The binder, a nanobody (VHH), covered a largely hydrophobic, helical face of an acyl carrier protein from an unclassified Shewanella, together with an adjoining loop. All structures and effects described here came from a prediction model and its scoring of the interface, and none was confirmed by experiment.

Target sequence: MTINDVTNFIIDYVRQHLEDDSQIIDENCNFVSTGYLDSFAILSLIMTLESQYEIKFAPSELAESELQVIGNLAQVVVNKIAGRD

Starting nanobody: QVQLQESGGGLVQPGGSLRLSCAASGSIFIFDVMGWYRQDPGKGRELVALINSDGRTKYAGSVKGRFTISRDNAKNTVYLEMSSLKPEDTAVYYCNALRLNSRGLLEFFWGQGTQVTVSS

Predicted complex (target, then binder):
Amino acid sequence: MTINDVTNFIIDYVRQHLEDDSQIIDENCNFVSTGYLDSFAILSLIMTLESQYEIKFAPSELAESELQVIGNLAQVVVNKIAGRD
Amino acid sequence: QVQLQESGGGLVQPGGSLRLSCAASGSIFIFDVMGWYRQDPGKGRELVALINSDGRTKYAGSVKGRFTISRDNAKNTVYLEMSSLKPEDTAVYYCNALRLNSRGLLEFFWGQGTQVTVSS
């Protein structure tokens, strides 16, 4: 599982929540400050990542603003997959 | 000071039912999302069910069809109705709440937990 695979998974998730397909969404996108995802969609994304990659997020991690940027979230996911074995 | 307090946990036989409650105090706002996590000893917490202020829900696959989340915004309270309980559902259940503050930052709130034990 590469960081590109995870990044694209998250991009696709964010794009599914947009009505306008003309927006450029990449690893630098902050899906909170842009308003692209509301609070429910953000936690739903976390739930989806936990299920898809068989990983868990600690409460302290969910509070970190850096997880609001697609590339940073993807890196945390990749790190958790690696730490799982 | 926001405080979340769970109640309703206990010992139940497989196939049984329980209803968990979690009341928030010290809050002057309605949370965007409330939900439930559960934790086995030695593992991190995992999301079980979420509900937004409009009543839209999401469930973990392992509990879908058996658990129902609901909320009462006037009481700042979230509920988890658990049915067809299995030994695998044994865990400490924590409630959580989430809001996006005026600075655009996510604020997460967690309760103290209530034990649910499902044993034959």
């Amino acid at each position: 599982m590469t960081i590109n695979d995870v990044t694209n998974f998250i991009i696709d998730y964010v794009r599914q929540h947009l009505e306008d397909d003309s927006q450029i969404i990449d690893e630098n996108c902050n899906f909170v400050s842009t308003g692209y995802l509301d609070s429910f969609a953000i936690l739903s994304l976390i739930m989806t990542l936990e299920s898809q990659y068989e990983i868990k997020f600690a409460p302290s991690e969910l509070a970190e603003s850096e997880l609001q940027v697609i590339g940073n979230l993807a890196q945390v996911v990749v790190n958790k997959i690696a730490g799982r074995d | 000071q926001v405080q979340l307090q769970e109640s309703g946990g206990g010992l139940v036989q497989p196939g049984g039912s329980l209803r968990l409650s979690c009341a928030a105090s010290g809050s002057i706002f309605i949370f965007d999302v409330m939900g439930w996590y559960r934790q086995d000893p030695g593992k991190g917490r995992e999301l079980v069910a979420l509900i937004n202020s409009d009543g839209r829900t999401k469930y973990a696959g392992s509990v879908k069809g058996r658990f129902t989340i609901s909320r009462d915004n006037a009481k700042n309270t979230v509920y988890l109705e658990m049915s067809s309980l299995k030994p695998e559902d044994t865990a400490v259940y924590y409630c959580n709440a989430l809001r996006l503050n005026s600075r655009g930052l996510l604020e997460f709130f967690w309760g103290q937990g209530t034990q649910v034990t499902v044993s034959s």

Numbering ran sequentially along each chain rather than by an antibody scheme. Each variant was made from, and compared with, the incumbent, meaning the best design up to that point.

The first variant, T57→I with K58→F in CDR2, was level with the starting design by the score. Position 57 only grazed target F40 with either side chain. K58 had rested against target S44 and M47, whereas the phenylalanine met F40. Binder R45 gained a salt bridge to target E50, but the rearranged contacts brought no net benefit, and the starting design remained the incumbent.

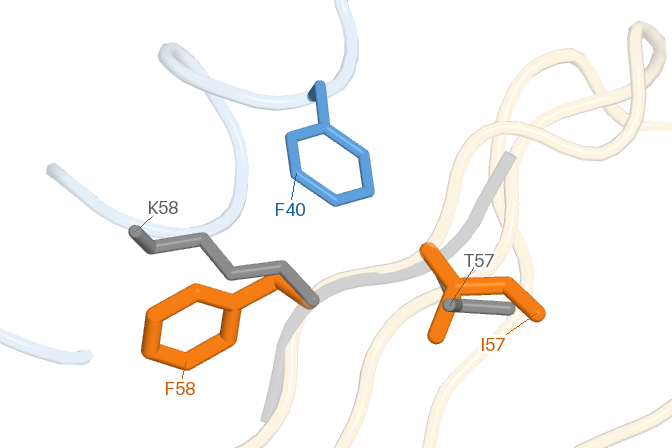
K58→F and T57→I near target F40, with the old binder laid onto the new pose; close-ups show old side chains in gray, new ones in orange and target residues in blue. Each close-up shows one of several predicted models, with close polar atoms joined by dashes; the text goes by what most predictions agree on, which may be fewer bonds.

Y59→S in CDR2 with L105→F in CDR3 left the score essentially unchanged. Tyrosine and serine alike only brushed target M47, while the phenylalanine lost the leucine's faint contact with target S65. Neither position appeared to contribute much in this pose, and the variant was not kept.

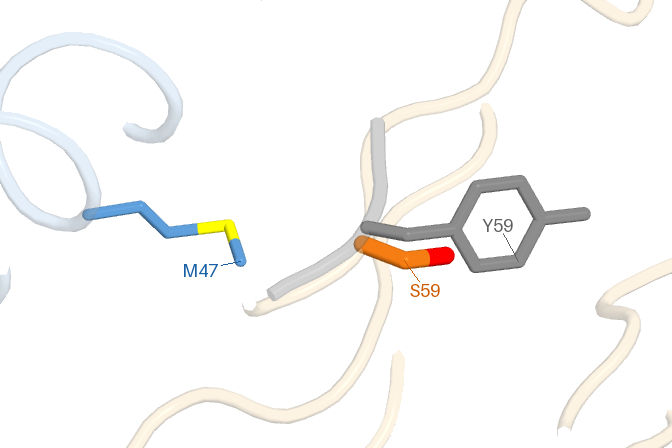
Y59→S beside target M47.

V33→I in CDR1 with R56→Q in CDR2 gave a better predicted binder and became the incumbent. V33 had touched target S39, F40 and L43; the isoleucine kept the first two. Glutamine lay against F40 as arginine had, without the positive charge. Elsewhere, binder L105 settled against target S65 and binder W110 against target M47, while a few other contacts lapsed. The gain could not be assigned to either mutation alone.

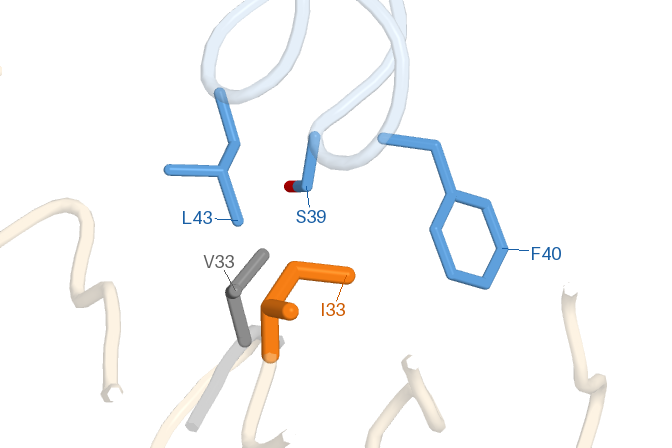
V33→I with target S39, F40 and L43.

The CDR3 pair L98→D and L106→G was far inferior by the score, and the model could not place the binder reliably. L98 had touched target S39, while L106 had lain against target V32 and I42 and formed a backbone hydrogen bond with A63. Putting a charge near a hydrophobic face while deleting a leucine side chain probably undermined the nonpolar contact.

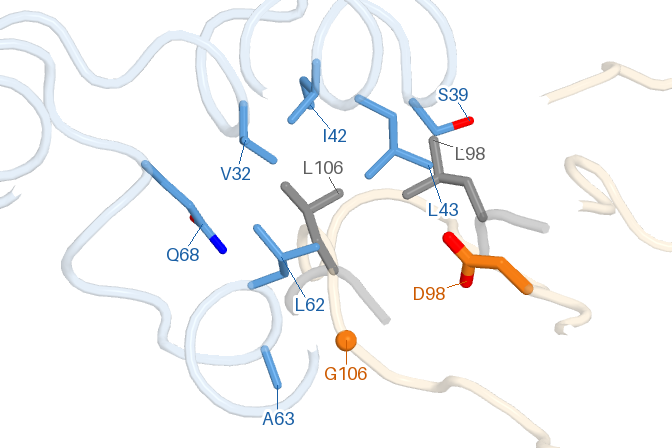
L106→G and L98→D with target V32, S39, I42, L43, L62, A63 and Q68.

I33→F alone produced a much poorer predicted binder, with no dependable binding mode. Isoleucine had fitted against target S39 and F40, so the space there was probably suited to a compact aliphatic group and too tight for an aromatic ring.

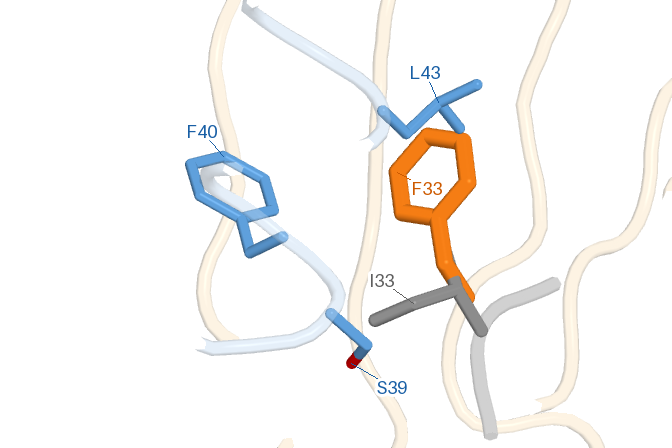
I33→F beside target S39, F40 and L43.

L105→E with F108→H in CDR3 was also far inferior by the score. L105 had contacted target A63 and S65, and F108 had covered the hydrophobic L43, I46 and L62; the variant's position was uncertain. Histidine plausibly matched that patch poorly, and glutamate may have been repelled by nearby target E64.

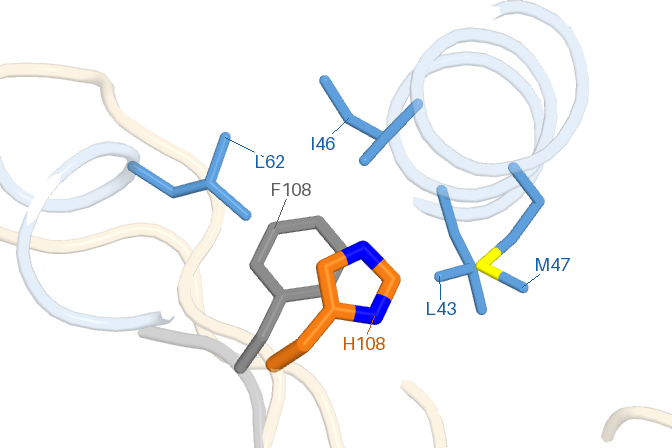
F108→H with target L43, I46, M47 and L62, the variant laid onto the earlier design's pose.

With L50→P and N52→R in CDR2, the nanobody was a poorer predicted binder. Both original residues had touched target F40, and L50 also L43, but no trustworthy complex emerged after the change. Proline may have distorted the strand, or the long, charged arginine may have fitted badly beside F40.

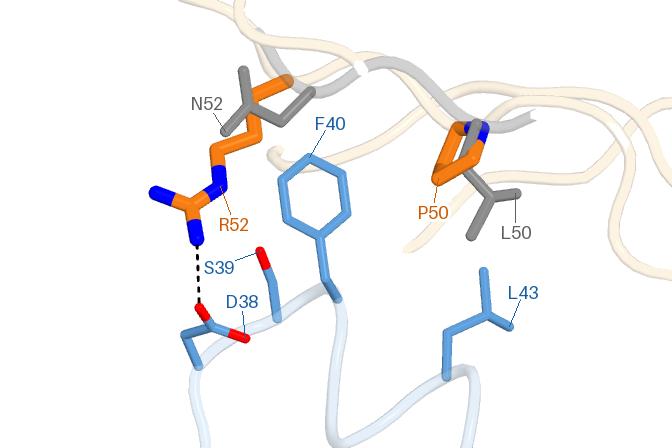
L50→P and N52→R with target D38, S39, F40 and L43.

Q56→Y with L105→I proved far inferior by the score. Q56 had rested on target F40 and L105 on target A63 and S65, and the variant could not be positioned with confidence. A bulkier ring at 56 or branching close to the backbone at 105 could have been responsible.

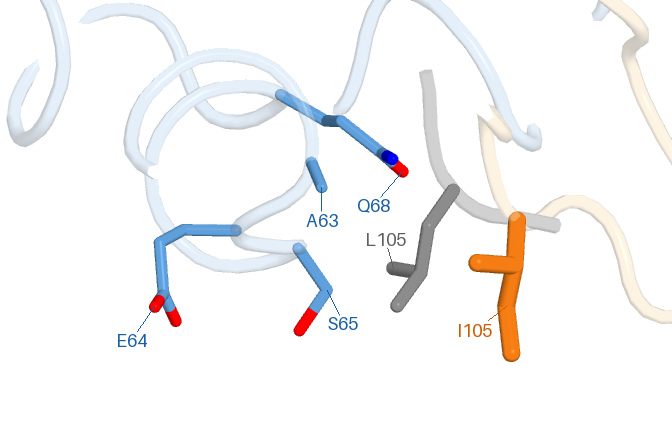
L105→I beside target A63, E64, S65 and Q68.

N52→W with L105→V likewise made a much poorer predicted binder. N52 had lain against target F40 and L105 against the target loop, and again no reliable arrangement replaced these contacts. Tryptophan may have crowded F40, although valine also shared isoleucine's branching at the β-carbon, leaving the cause unresolved.

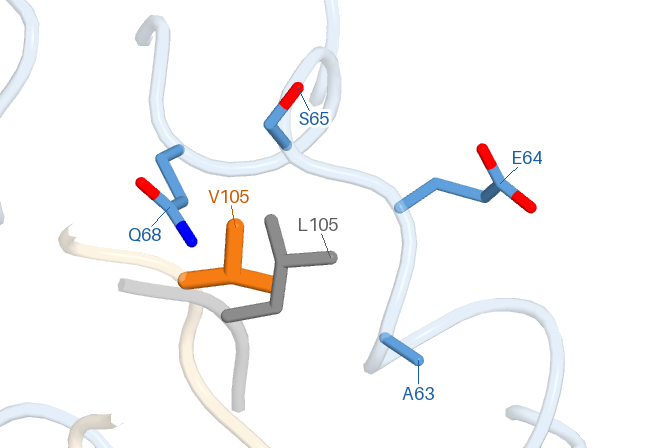
L105→V beside target A63, E64, S65 and Q68.

L105→G alone was superior by the score and became the incumbent. In place of the leucine's contacts with target A63 and S65, glycine only skimmed target residues 62 to 65 and Q68. Its neighbours made new polar contacts: binder N101 hydrogen-bonded to the backbone of target A63, and binder R103 formed a salt bridge with target E64 and a backbone hydrogen bond to S65. These apparently outweighed several losses, including a hydrogen bond from binder G104 to target Q68. Glycine's small size and flexibility probably let CDR3 settle against the target loop.

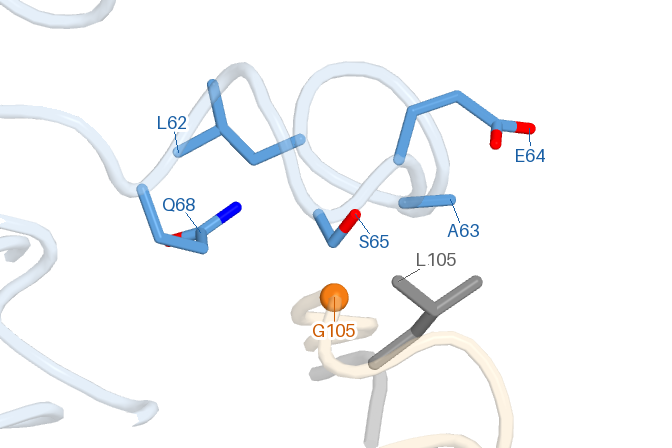
L105→G with target L62, A63, E64, S65 and Q68.

I33→V with K58→A was far inferior by the score. Valine retained the contacts that isoleucine now made with target S39, F40 and L43, and alanine, like lysine, touched F40. The binder shifted as a whole, however, and its Y37 and N96 lost contact with target M47 and L43, respectively, while its L47 and L50 reached M47. The local contacts did not explain so large a drop.

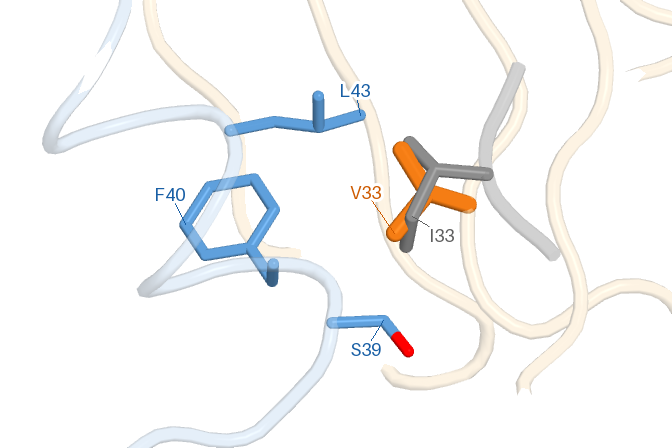
I33→V with target S39, F40 and L43.

D32→Y in CDR1 with D54→E in CDR2 yielded a much poorer predicted binder, whose placement was unresolved. Neither aspartate had held a persistent contact with the target in the incumbent, so lost contacts offered no explanation. An effect on loop shape was possible.

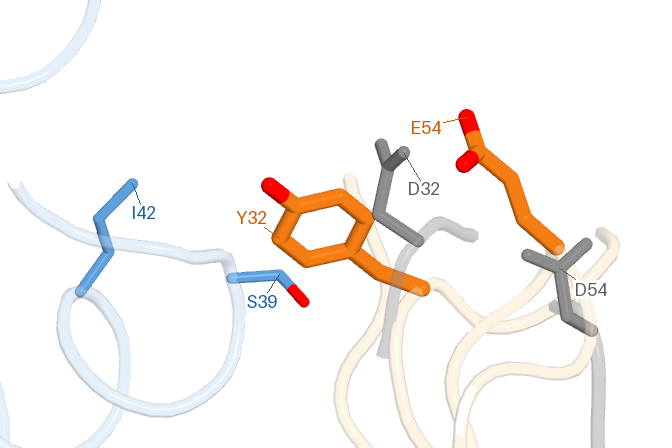
D32→Y and D54→E, with target S39 and I42.

L106→F by itself was inferior by the score. The ring kept the leucine's contacts with target I42, I46 and Q68 and the backbone hydrogen bonds to L62 and A63. It also reached the surface of L62, which binder F108 ceased to touch. The larger side chain may have displaced a neighbour instead of adding useful contact.

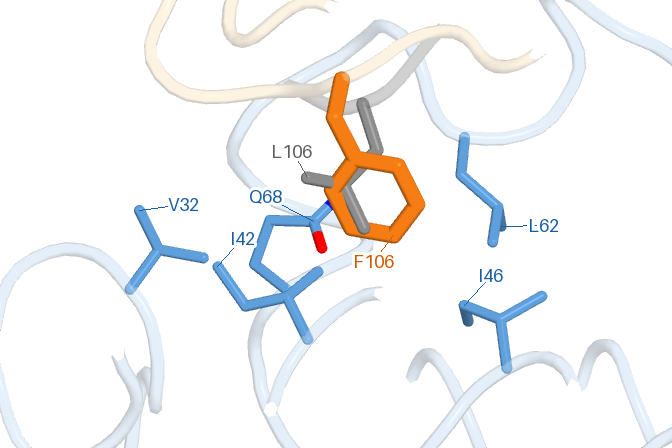
L106→F with target V32, I42, I46, L62 and Q68.

I33→V with S53→I in CDR2 was a better predicted binder and became the incumbent. Position 33 kept target S39, F40 and L43, and neither residue at 53 touched the target consistently. Binder L98 gained target I42, whereas binder L50 lost L43 and F108 lost L62. These contacts did not clearly account for the gain. Since valine was tolerated here, the earlier drop with I33→V and K58→A more likely arose from shortening the lysine.

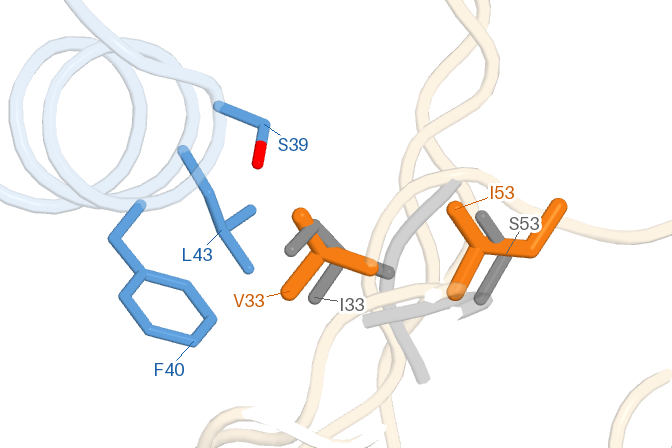
I33→V and S53→I, with target S39, F40 and L43.

L98→R with F108→V was far inferior by the score, and no credible complex was modelled. L98 had contacted target I42 and L43; F108 had spanned target L43, I46 and M47, with a backbone hydrogen bond to P59. A charge at 98 and a smaller group at 108 probably suited this hydrophobic centre poorly.

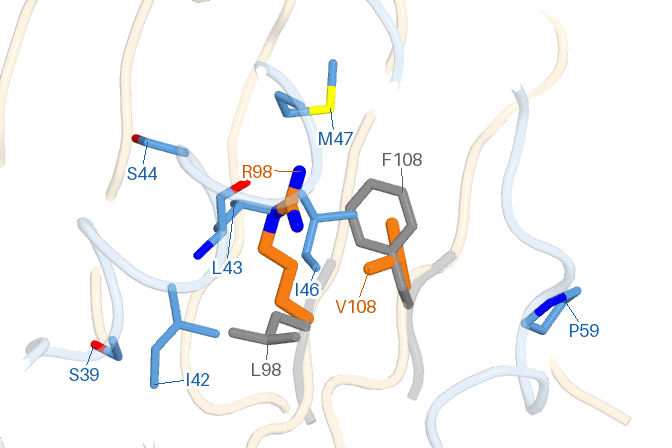
F108→V and L98→R with target S39, I42, L43, S44, I46, M47 and P59, the variant laid onto the earlier design's pose.

Combining G105→L with L106→F gave a much poorer predicted binder. Leucine pressed against target A63, E64 and S65, where glycine had only skimmed. The phenylalanine reached target F31, V32 and L62 but lost I46 and the backbone hydrogen bonds. The polar contacts of binder N101 and R103 that had arrived with glycine also disappeared, supporting the inference that a side chain at 105 obstructed them.

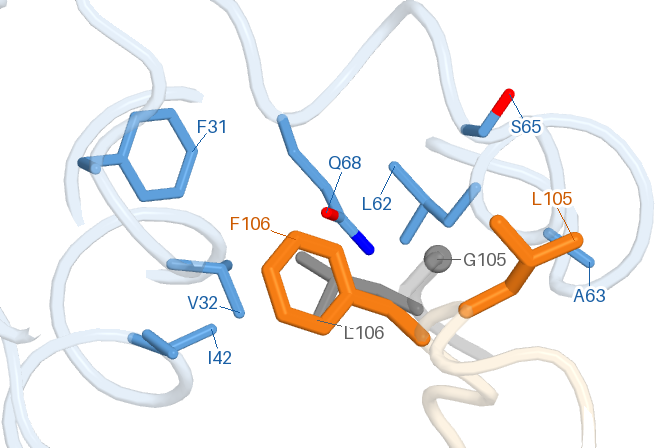
L106→F and G105→L with target F31, V32, I42, L62, A63, S65 and Q68.

G105→L with F108→S was far inferior by the score and left the binder without a well-defined position. Serine replaced the ring that had covered target L43, I46 and M47, while leucine restored bulk beside the target loop. Both probably contributed, though this variant did not separate them.

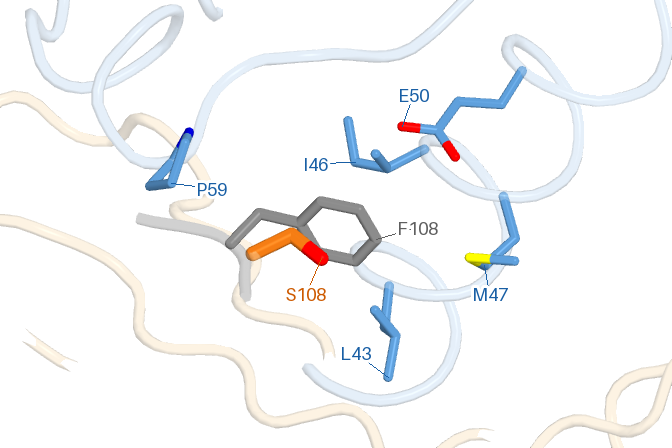
F108→S with target L43, I46, M47, E50 and P59, the variant laid onto the earlier design's pose.

The best design overall was the last incumbent, which carried S53→I, R56→Q and L105→G, with position 33 returned to valine. It was a far better predicted binder than the start, although its modelled interface was only moderately confident.

Final nanobody: QVQLQESGGGLVQPGGSLRLSCAASGSIFIFDVMGWYRQDPGKGRELVALINIDGQTKYAGSVKGRFTISRDNAKNTVYLEMSSLKPEDTAVYYCNALRLNSRGGLEFFWGQGTQVTVSS

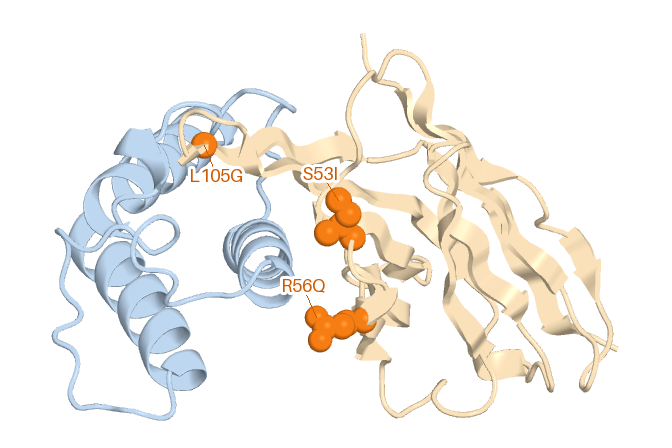
The whole final complex, with the target in pale blue, the binder in pale orange and side chains that differ from the start as orange spheres.

The predictions favored a binder that covered target F40, I42, L43, I46 and M47 with nonpolar side chains of matching size: valine or isoleucine at 33, leucine at 98 and 106, and phenylalanine at 108. Binder L50, N52 and K58 surrounded target F40, while framework Y37, R45 and W110 met M47, with W110 also hydrogen-bonding to target E50. Along the target loop, the predictions favored backbone hydrogen bonds from binder 106 and 108, and glycine at 105, which apparently allowed N101 and R103 to engage target A63, E64 and S65.

The clearest things to avoid, each seen in a single mutation, were phenylalanine at 33 or 106 and leucine in place of glycine at 105. Charge at 98, smaller or more polar residues at 108, bulky residues at 52 and alanine at 58 also accompanied poorer predicted binding, but were tested only alongside other mutations.